Our starting design is an 86-residue minibinder, modelled against a response regulator receiver domain-containing protein from Salinimicrobium.

Target sequence: MKTNRELEILIVEDDLIISRLHKFSLKGALKNDIKIVGNGREALSYLDEVAEEKQKILVLLDLNMPVMNGWDFLEACHTRPYANQLVVMVVTSSLFRHDNKRALDYPRVMGFYSKPLRKEHIPQILEHPEVAPLIS

Starting design: GPYSADLTDKEYREFAEELVDEMIENGGYMTYESEGITITLEYDNGKYYFTKEVEEEEFDSKDDLVDRLVEFLKTLEYFQSEDDNQ

Backbone model:
């Protein structure tokens, strides 16, 4: 019988304080290791390397980033072999309800939050049915 | 305001301590960029330093650097609501 390996947690955020704030907030609620990358290209490179070792990957994704933005990331990961392993929570500074609708049209985007994440949002993210069973 | 970090004073200190600890683990020097503002944290020869842009401030203890960093964090827009900016 398979023993599924763990949840990988990836924060994709170019703001160095906000990315660490998000990690700080998550560490209050879980013991899983958390990886931070600064753009979509780094996120894809990381996922291409590690995804086969994990059952699920929780991705906290900012939309506005240099090099490869969050929209470009969503388009690229959609066709990857690991696409169905991703649980993407968009966490962005967008003032725009329009971005909410667009983001949630992507099949693996399961939530949309304004950054910085608030304490009340952490349980909502971690209680998602595809995530909760894998929290350490 | 519509969105802000909801940290207590204790949590501000704990978060700032994690950033300072990261700087120490990174060999005593870290630069952070947030909201277009660059800060540098440094520990060298028994002294702690906080630099915002080019203005360096020196401290004798980790606790004093942590206090200064908390002051800075509270100035960032993501840590303030629109109501708090009045």
């Amino acid at each position: 019988m398979k023993t599924n390996r763990e949840l990988e947690i990836l924060i994709v955020e170019d703001d160095l304080i906000i990315s660490r704030l998000h990690k700080f907030s998550l560490k209050g609620a879980l013991k899983n290791d958390i990886k931070i990358v600064g753009n979509g290209r780094e996120a894809l490179s990381y996922l291409d390397e590690v995804a086969e070792e994990k059952q699920k990957i929780l991705v906290l994704l900012d939309l506005n980033m240099p090099v490869m933005n969050g929209w470009d990331f969503l388009e690229a990961c959609h066709t990857r072999p690991y696409a169905n392993q991703l649980v993407v929570m968009v966490v962005t500074s967008s003032l725009f309800r329009h971005d909410n609708k667009r983001a949630l049209d992507y099949p693996r985007v399961m939530g949309f939050y304004s950054k910085p994440l608030r304490k009340e949002h952490i349980p909502q993210i971690l209680e998602h049915p595809e995530v909760a069973p894998l929290i350490s | 305001g519509p969105y802000s970090a909801d940290l207590t004073d204790k949590e501000y200190r704990e978060f700032a301590e994690e950033l300072v600890d990261e700087m120490i683990e990174n060999g005593g020097y870290m630069t952070y960029e947030s909201e277009g503002i660059t800060i540098t944290l440094e520990y060298d020869n028994g002294k702690y330093y906080f630099t915002k842009e080019v203005e360096e401030e020196e401290f004798d203890s980790k606790d004093d650097l942590v206090d200064r960093l908390v002051e800075f964090l509270k100035t960032l827009e993501y840590f303030q609501s629109e109501d708090d900016n009045q």

Every structure and outcome here is computed, and none is measured.

The binder's first helix lays Phe15 against the target's Ile17, Arg20, Leu21 and Phe24, while its Glu11, Glu18 and Glu22 form salt bridges with target Lys119, Lys27 and Arg20, respectively. Its first strand runs beside target Asp15, Leu16 and Ile17, and its opening loop meets target Arg118 and Lys119. From the second helix, Tyr78 and Phe79 reach a patch that includes target Ile17, Ile18, Leu21 and Pro116.

Should we prioritize glutamine in place of Asp84, a residue in the binder's second helix with no lasting target contact? Yes, predicted binding rises, and this becomes the current lead. Gln84 makes no steady contact either, though binder Tyr32 gains target Leu16 and binder Tyr78 leaves target Ser93. These shifts do not clearly explain the gain.

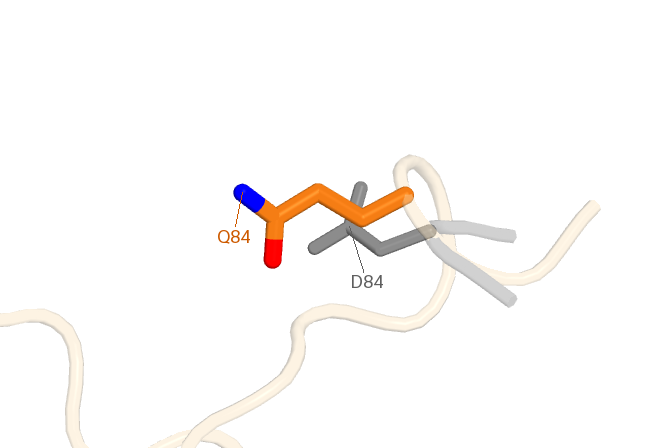
Glutamine in place of Asp84, old side chain gray and new orange, with no target residue (blue in close-ups) near enough to draw. Dashes in these pictures mark polar contacts in a single prediction; some don't hold up in repeat predictions, and the text doesn't count them.

Does the binder become less sticky with serine in place of Gly1, a loop residue free of the target, and valine in place of Glu33, whose backbone hydrogen-bonds to that of target Leu16? No, it is predicted to be stickier, and both mutations are kept. Ser1 stays free and the backbone bond remains. Valine's preference for strands may help, but we cannot separate the two effects.

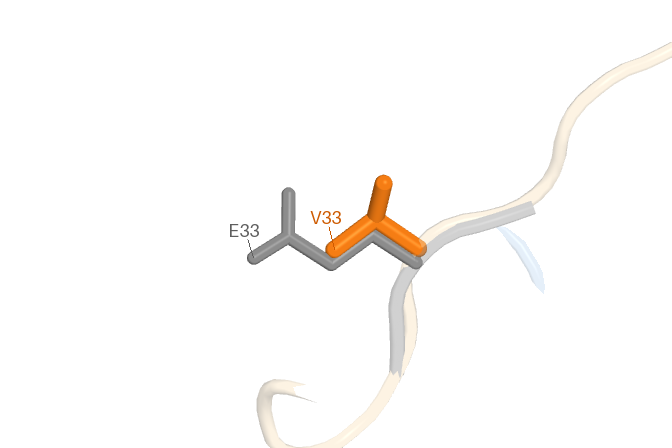
Valine in place of Glu33, with no target residue close enough to show.

Good or bad for binding: isoleucine in place of Val33, the strand residue bonded to target Leu16? Good, by prediction, so Ile33 joins the current lead. The backbone bond is unchanged, so contacts offer no explanation. Perhaps the larger branched side chain steadies the binder's own strand.

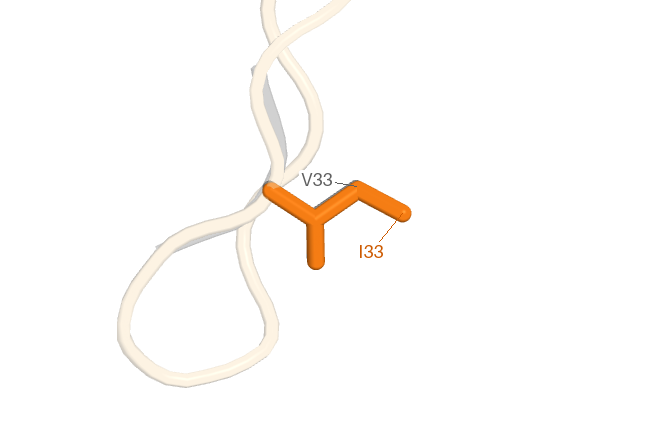
Isoleucine in place of Val33, with no target residue in range.

Should we favor tyrosine in place of Pro2, which grazes target Arg118 from the opening loop, together with aspartate in place of Glu22, the salt-bridge partner of target Arg20? No, predicted binding falls sharply. Tyr2 finds no steady partner, and Asp22 only just reaches Arg20. Aspartate keeps the charge but is one carbon shorter, which plausibly costs the bridge, though either mutation could cause the decline.

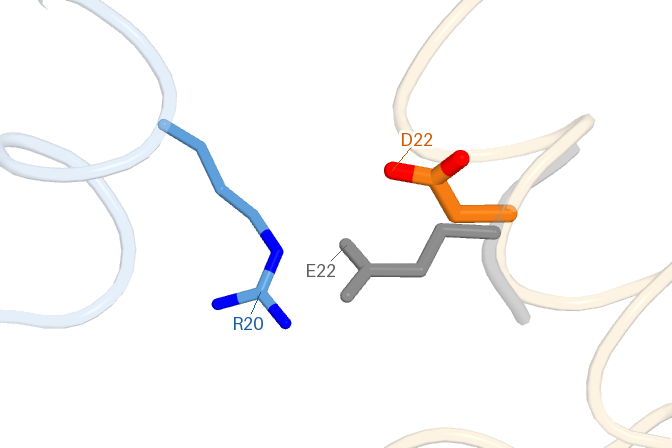
Aspartate in place of Glu22, beside target Arg20.

Does the binder lose grip with phenylalanine in place of Ala5, a loop residue lightly touching target Leu21 and Pro116? Yes, it is predicted to hold far less well than the current lead. Phe5 rests on target Pro116 and Arg118 and no longer reaches Leu21. In this setting, the ring seems not to settle against the hydrophobic face of the target helix.

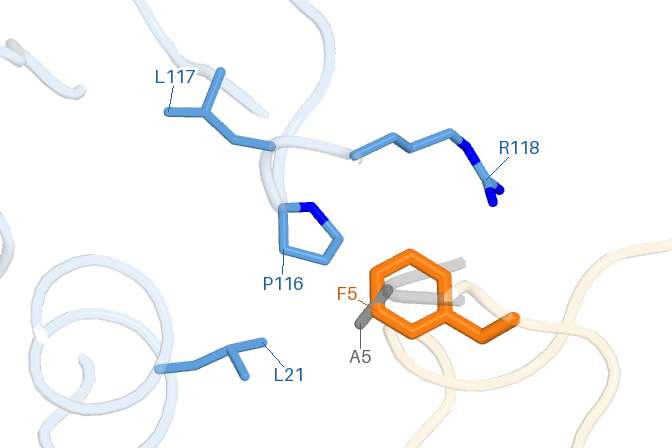
Phenylalanine in place of Ala5, with the old binder laid onto the new pose, near target Leu21, Pro116, Leu117 and Arg118.

Is it good or bad to put valine in place of Leu7, which lies against target Leu21, and aspartate in place of Glu11, which pairs with target Lys119? Very bad for predicted binding. Both shorter side chains lose their partners and the binder shifts. Its Tyr3 now meets target Leu21 and Ser25, but other contacts go, including the bridge from its Glu18 to target Lys27. Reach at one or both positions probably helps hold the binder in register.

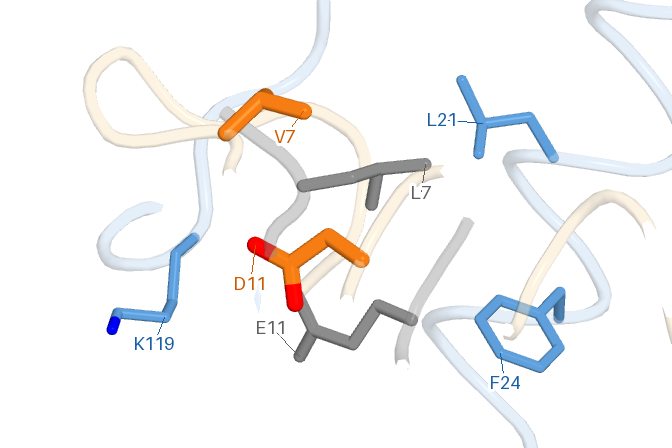
Aspartate in place of Glu11 and valine in place of Leu7, with target Leu21, Phe24 and Lys119.

In the current lead, loop residue Asp6 bridges to target Arg118 and sits near the like-charged Glu120, while Ser61, in another loop, has no steady contact. Would we choose glycine in place of Asp6 with threonine in place of Ser61? No, expected binding drops steeply. Neither new residue holds the target, although binder Leu76 picks up target Ile17. Losing a charge pair and loosening the loop is a likely cause, but Thr61 cannot be excluded.

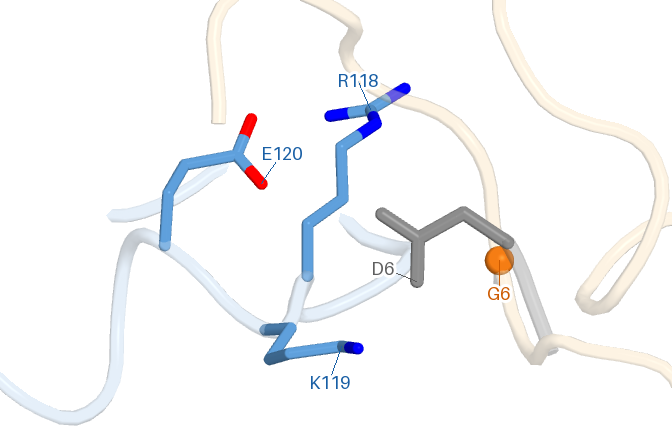
Glycine in place of Asp6, near target Arg118, Lys119 and Glu120.

Is the binder less sticky with tyrosine in place of Phe15, the ring nestled among target Ile17, Arg20, Leu21 and Phe24? Yes, much less, by prediction. Tyr15 hydrogen-bonds to the backbone of target Ile17 and Leu21, but the backbone bonds from binder Ile33 to target Leu16 and from binder Glu35 to target Asp15 disappear. Accommodating a hydroxyl in this largely nonpolar spot may pull the neighboring strand out of place.

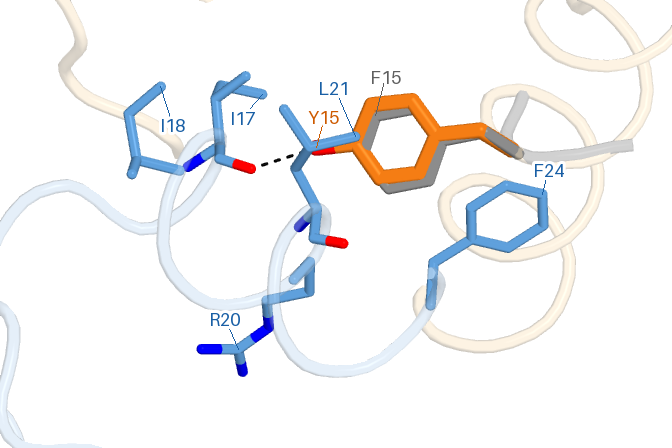
Tyrosine in place of Phe15, among target Ile17, Ile18, Arg20, Leu21 and Phe24.

Helpful or harmful: tyrosine in place of Glu14, which leans on target Phe24 from the first helix? Harmful to predicted binding. Tyr14 leans on the same ring and gains no other partner, so the contacts leave the loss unexplained.

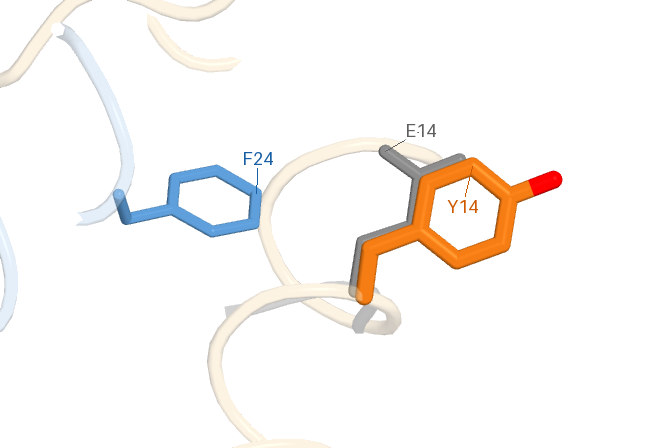
Tyrosine in place of Glu14, beside target Phe24.

Should we prioritize glycine in place of Asp6, the partner of target Arg118, this time with lysine in place of Asp44, a second-strand residue off the interface? No, computed binding falls. Gly6 merely brushes Arg118, and Lys44 has no steady contact. Both trials containing Gly6 lose ground, which suggests that Asp6 matters, although neither tests it alone.

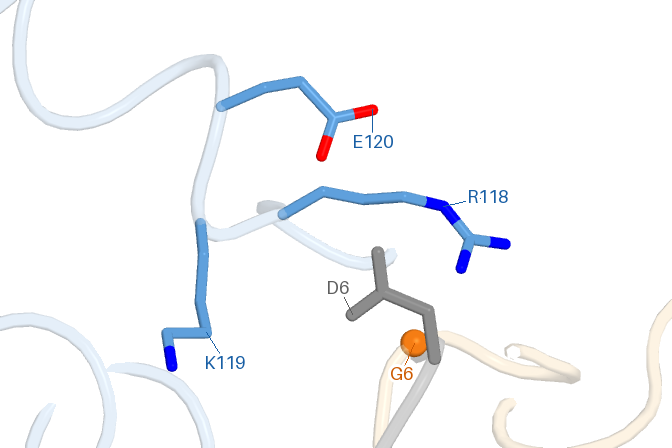
Glycine in place of Asp6, shown with target Arg118, Lys119 and Glu120.

Does the grip weaken with aspartate in place of Glu22, which bridges to target Arg20, and glycine in place of Ser34, which hydrogen-bonds to target Asp15 and touches Ile17? Yes, the prediction is far worse. The binder cannot be placed reliably, so we have no new contacts to read. A shortened acid and a more flexible strand lacking its hydroxyl could each contribute.

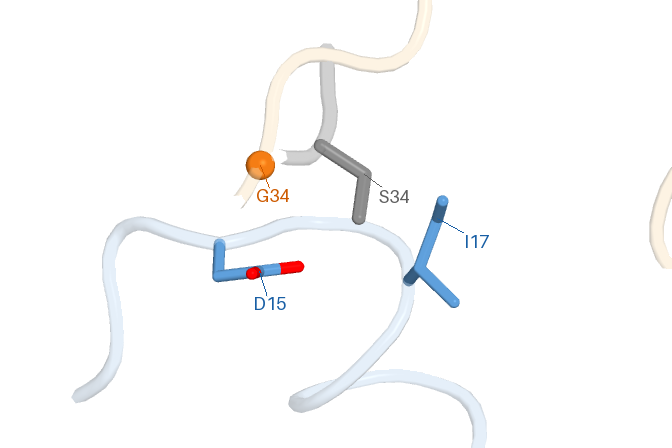
Glycine in place of Ser34, with target Asp15 and Ile17.

Good or bad: glutamine in place of Glu18, which touches target Phe24 and pairs with Lys27, plus leucine in place of Phe79, which covers target Ile17 and Leu21? Bad, by a wide predicted margin. Gln18 keeps Phe24 but loses the salt bridge, and Leu79 keeps only Leu21. Binder Glu35 also comes near the like-charged target Asp15. The missing charge, the smaller hydrophobic surface or both may be responsible.

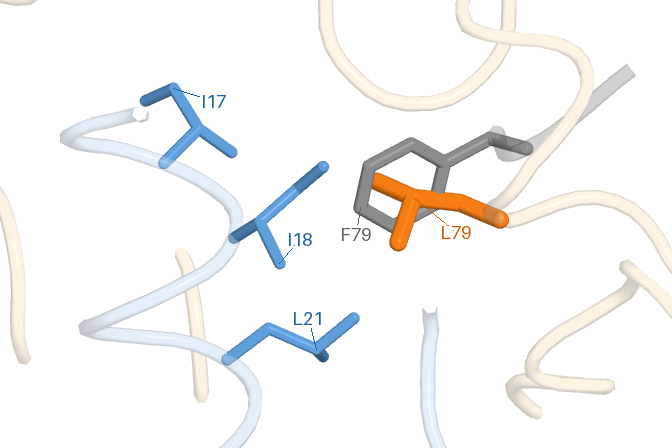
Leucine in place of Phe79, near target Ile17, Ile18 and Leu21.

Should we pick phenylalanine in place of Ala5, which skims target Leu21 and Pro116, together with methionine in place of Gln80, a second-helix residue without a steady partner? Yes, predicted binding rises, and both enter the current lead. Phe5 now lies against target Ile18, Leu21 and Pro116, and Met80 also meets Ile18. Binder Leu7 and Glu11 gain target Phe24, while binder Tyr78 lets go of target Ile18, Lys115 and Pro116. Since Phe5 alone fares badly, Met80 makes the difference here, perhaps by helping the ring into a shared hydrophobic cluster. Whether Met80 would help without Phe5 is untested.

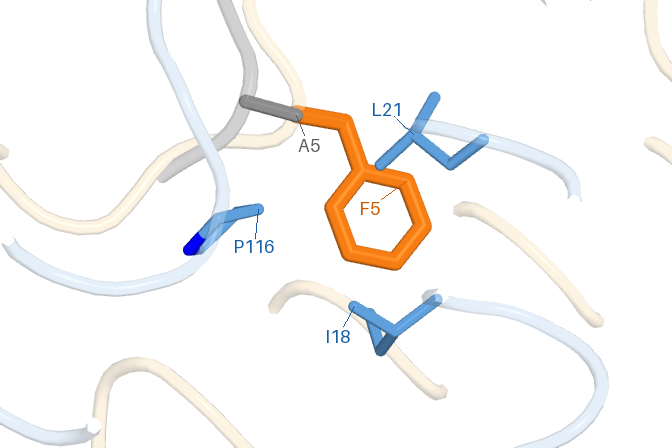
Phenylalanine in place of Ala5, with target Ile18, Leu21 and Pro116.

Does the binder become less sticky with valine in place of Ile33, whose backbone pairs with target Leu16? Yes, far less in the prediction. That bond survives, and binder Met80 even gains target Lys115, so contacts do not account for the drop. The result agrees with the earlier preference for isoleucine over valine, possibly reflecting packing within the binder.

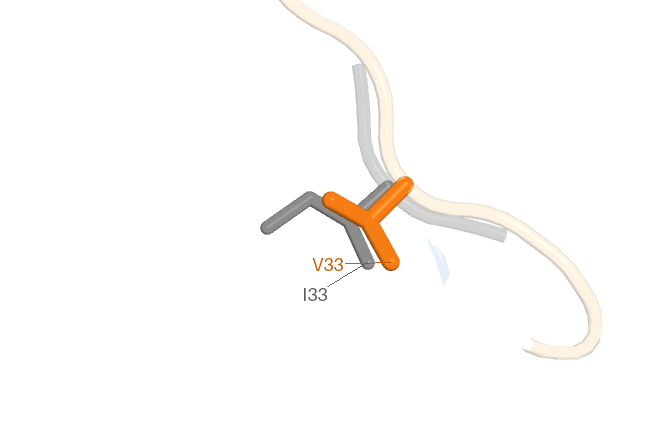
Valine in place of Ile33, with no target residue near enough to appear.

Is phenylalanine in place of Glu77, a second-helix residue with no lasting target contact, good or bad? Very bad for modelled binding. Phe77 lands on target Ile17, Ile18 and Leu21, while binder Phe5 gives up Ile18 and Leu21 for Arg118, and binder Leu7 loses target Phe24. The two rings appear to compete for one patch, leaving Phe5 with the partners it has when introduced alone.

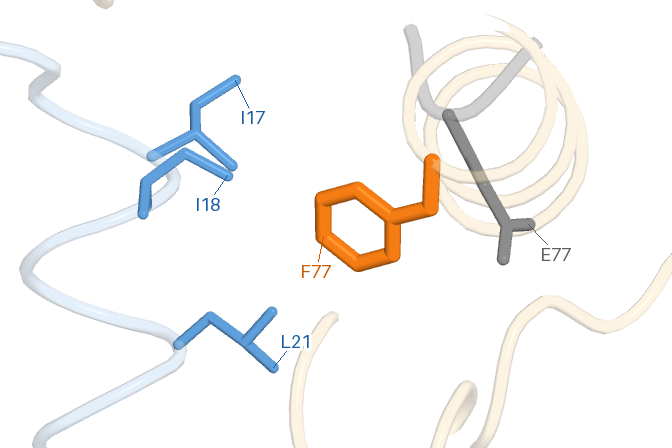
Phenylalanine in place of Glu77, with target Ile17, Ile18 and Leu21.

Should we give priority to asparagine in place of Ser4, a loop residue in faint contact with target Pro116 and Arg118? No, predicted binding falls a long way, and no trustworthy placement emerges. Such light contacts hardly explain this, though the small serine may support the loop's shape.

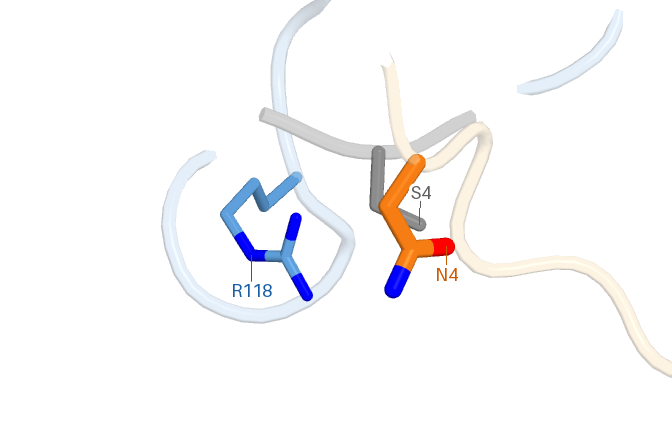
Asparagine in place of Ser4, beside target Arg118.

The best design overall therefore carries serine in place of Gly1, phenylalanine in place of Ala5, isoleucine in place of Glu33, methionine in place of Gln80 and glutamine in place of Asp84. It is predicted to bind far better than the start, with a confidently modelled interface.

Final design: SPYSFDLTDKEYREFAEELVDEMIENGGYMTYISEGITITLEYDNGKYYFTKEVEEEEFDSKDDLVDRLVEFLKTLEYFMSEDQNQ

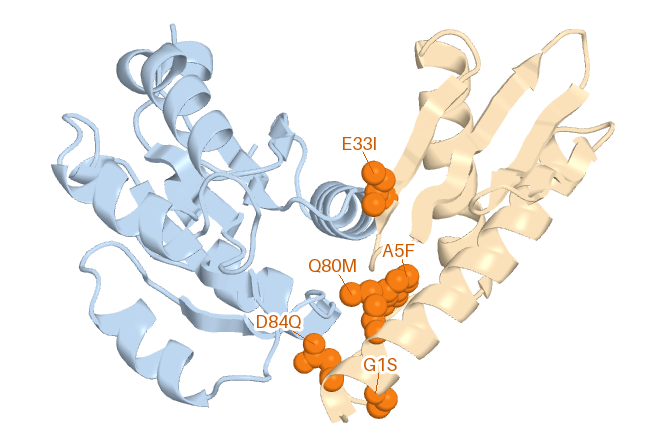
The whole final complex, target pale blue and binder pale orange, with side chains that differ from the start as orange spheres.

So what does this target want from a binder? The predictions favor hydrophobic cover over its Ile17, Ile18, Leu21 and Phe24, supplied by the binder's Phe15, Leu7 and Tyr32 and by Phe5 together with Met80. Around that core they favor keeping the binder's acids: Asp6 by target Arg118 and Lys119, and full-length glutamates at 11, 18 and 22 for target Lys119, Lys27 and Arg20, though this evidence comes from paired mutations. Along the binder's strand they favor isoleucine at 33, whose backbone bonds to target Leu16, and retaining Ser34 beside target Asp15.

They argue against shortening or neutralizing those acids, putting glycine at binder positions 6 or 34, and using tyrosine at 14 or 15 or asparagine at 4. Extra hydrophobic bulk seems to pay only where it fits with its neighbors, so avoid a ring at 77 that displaces one already seated.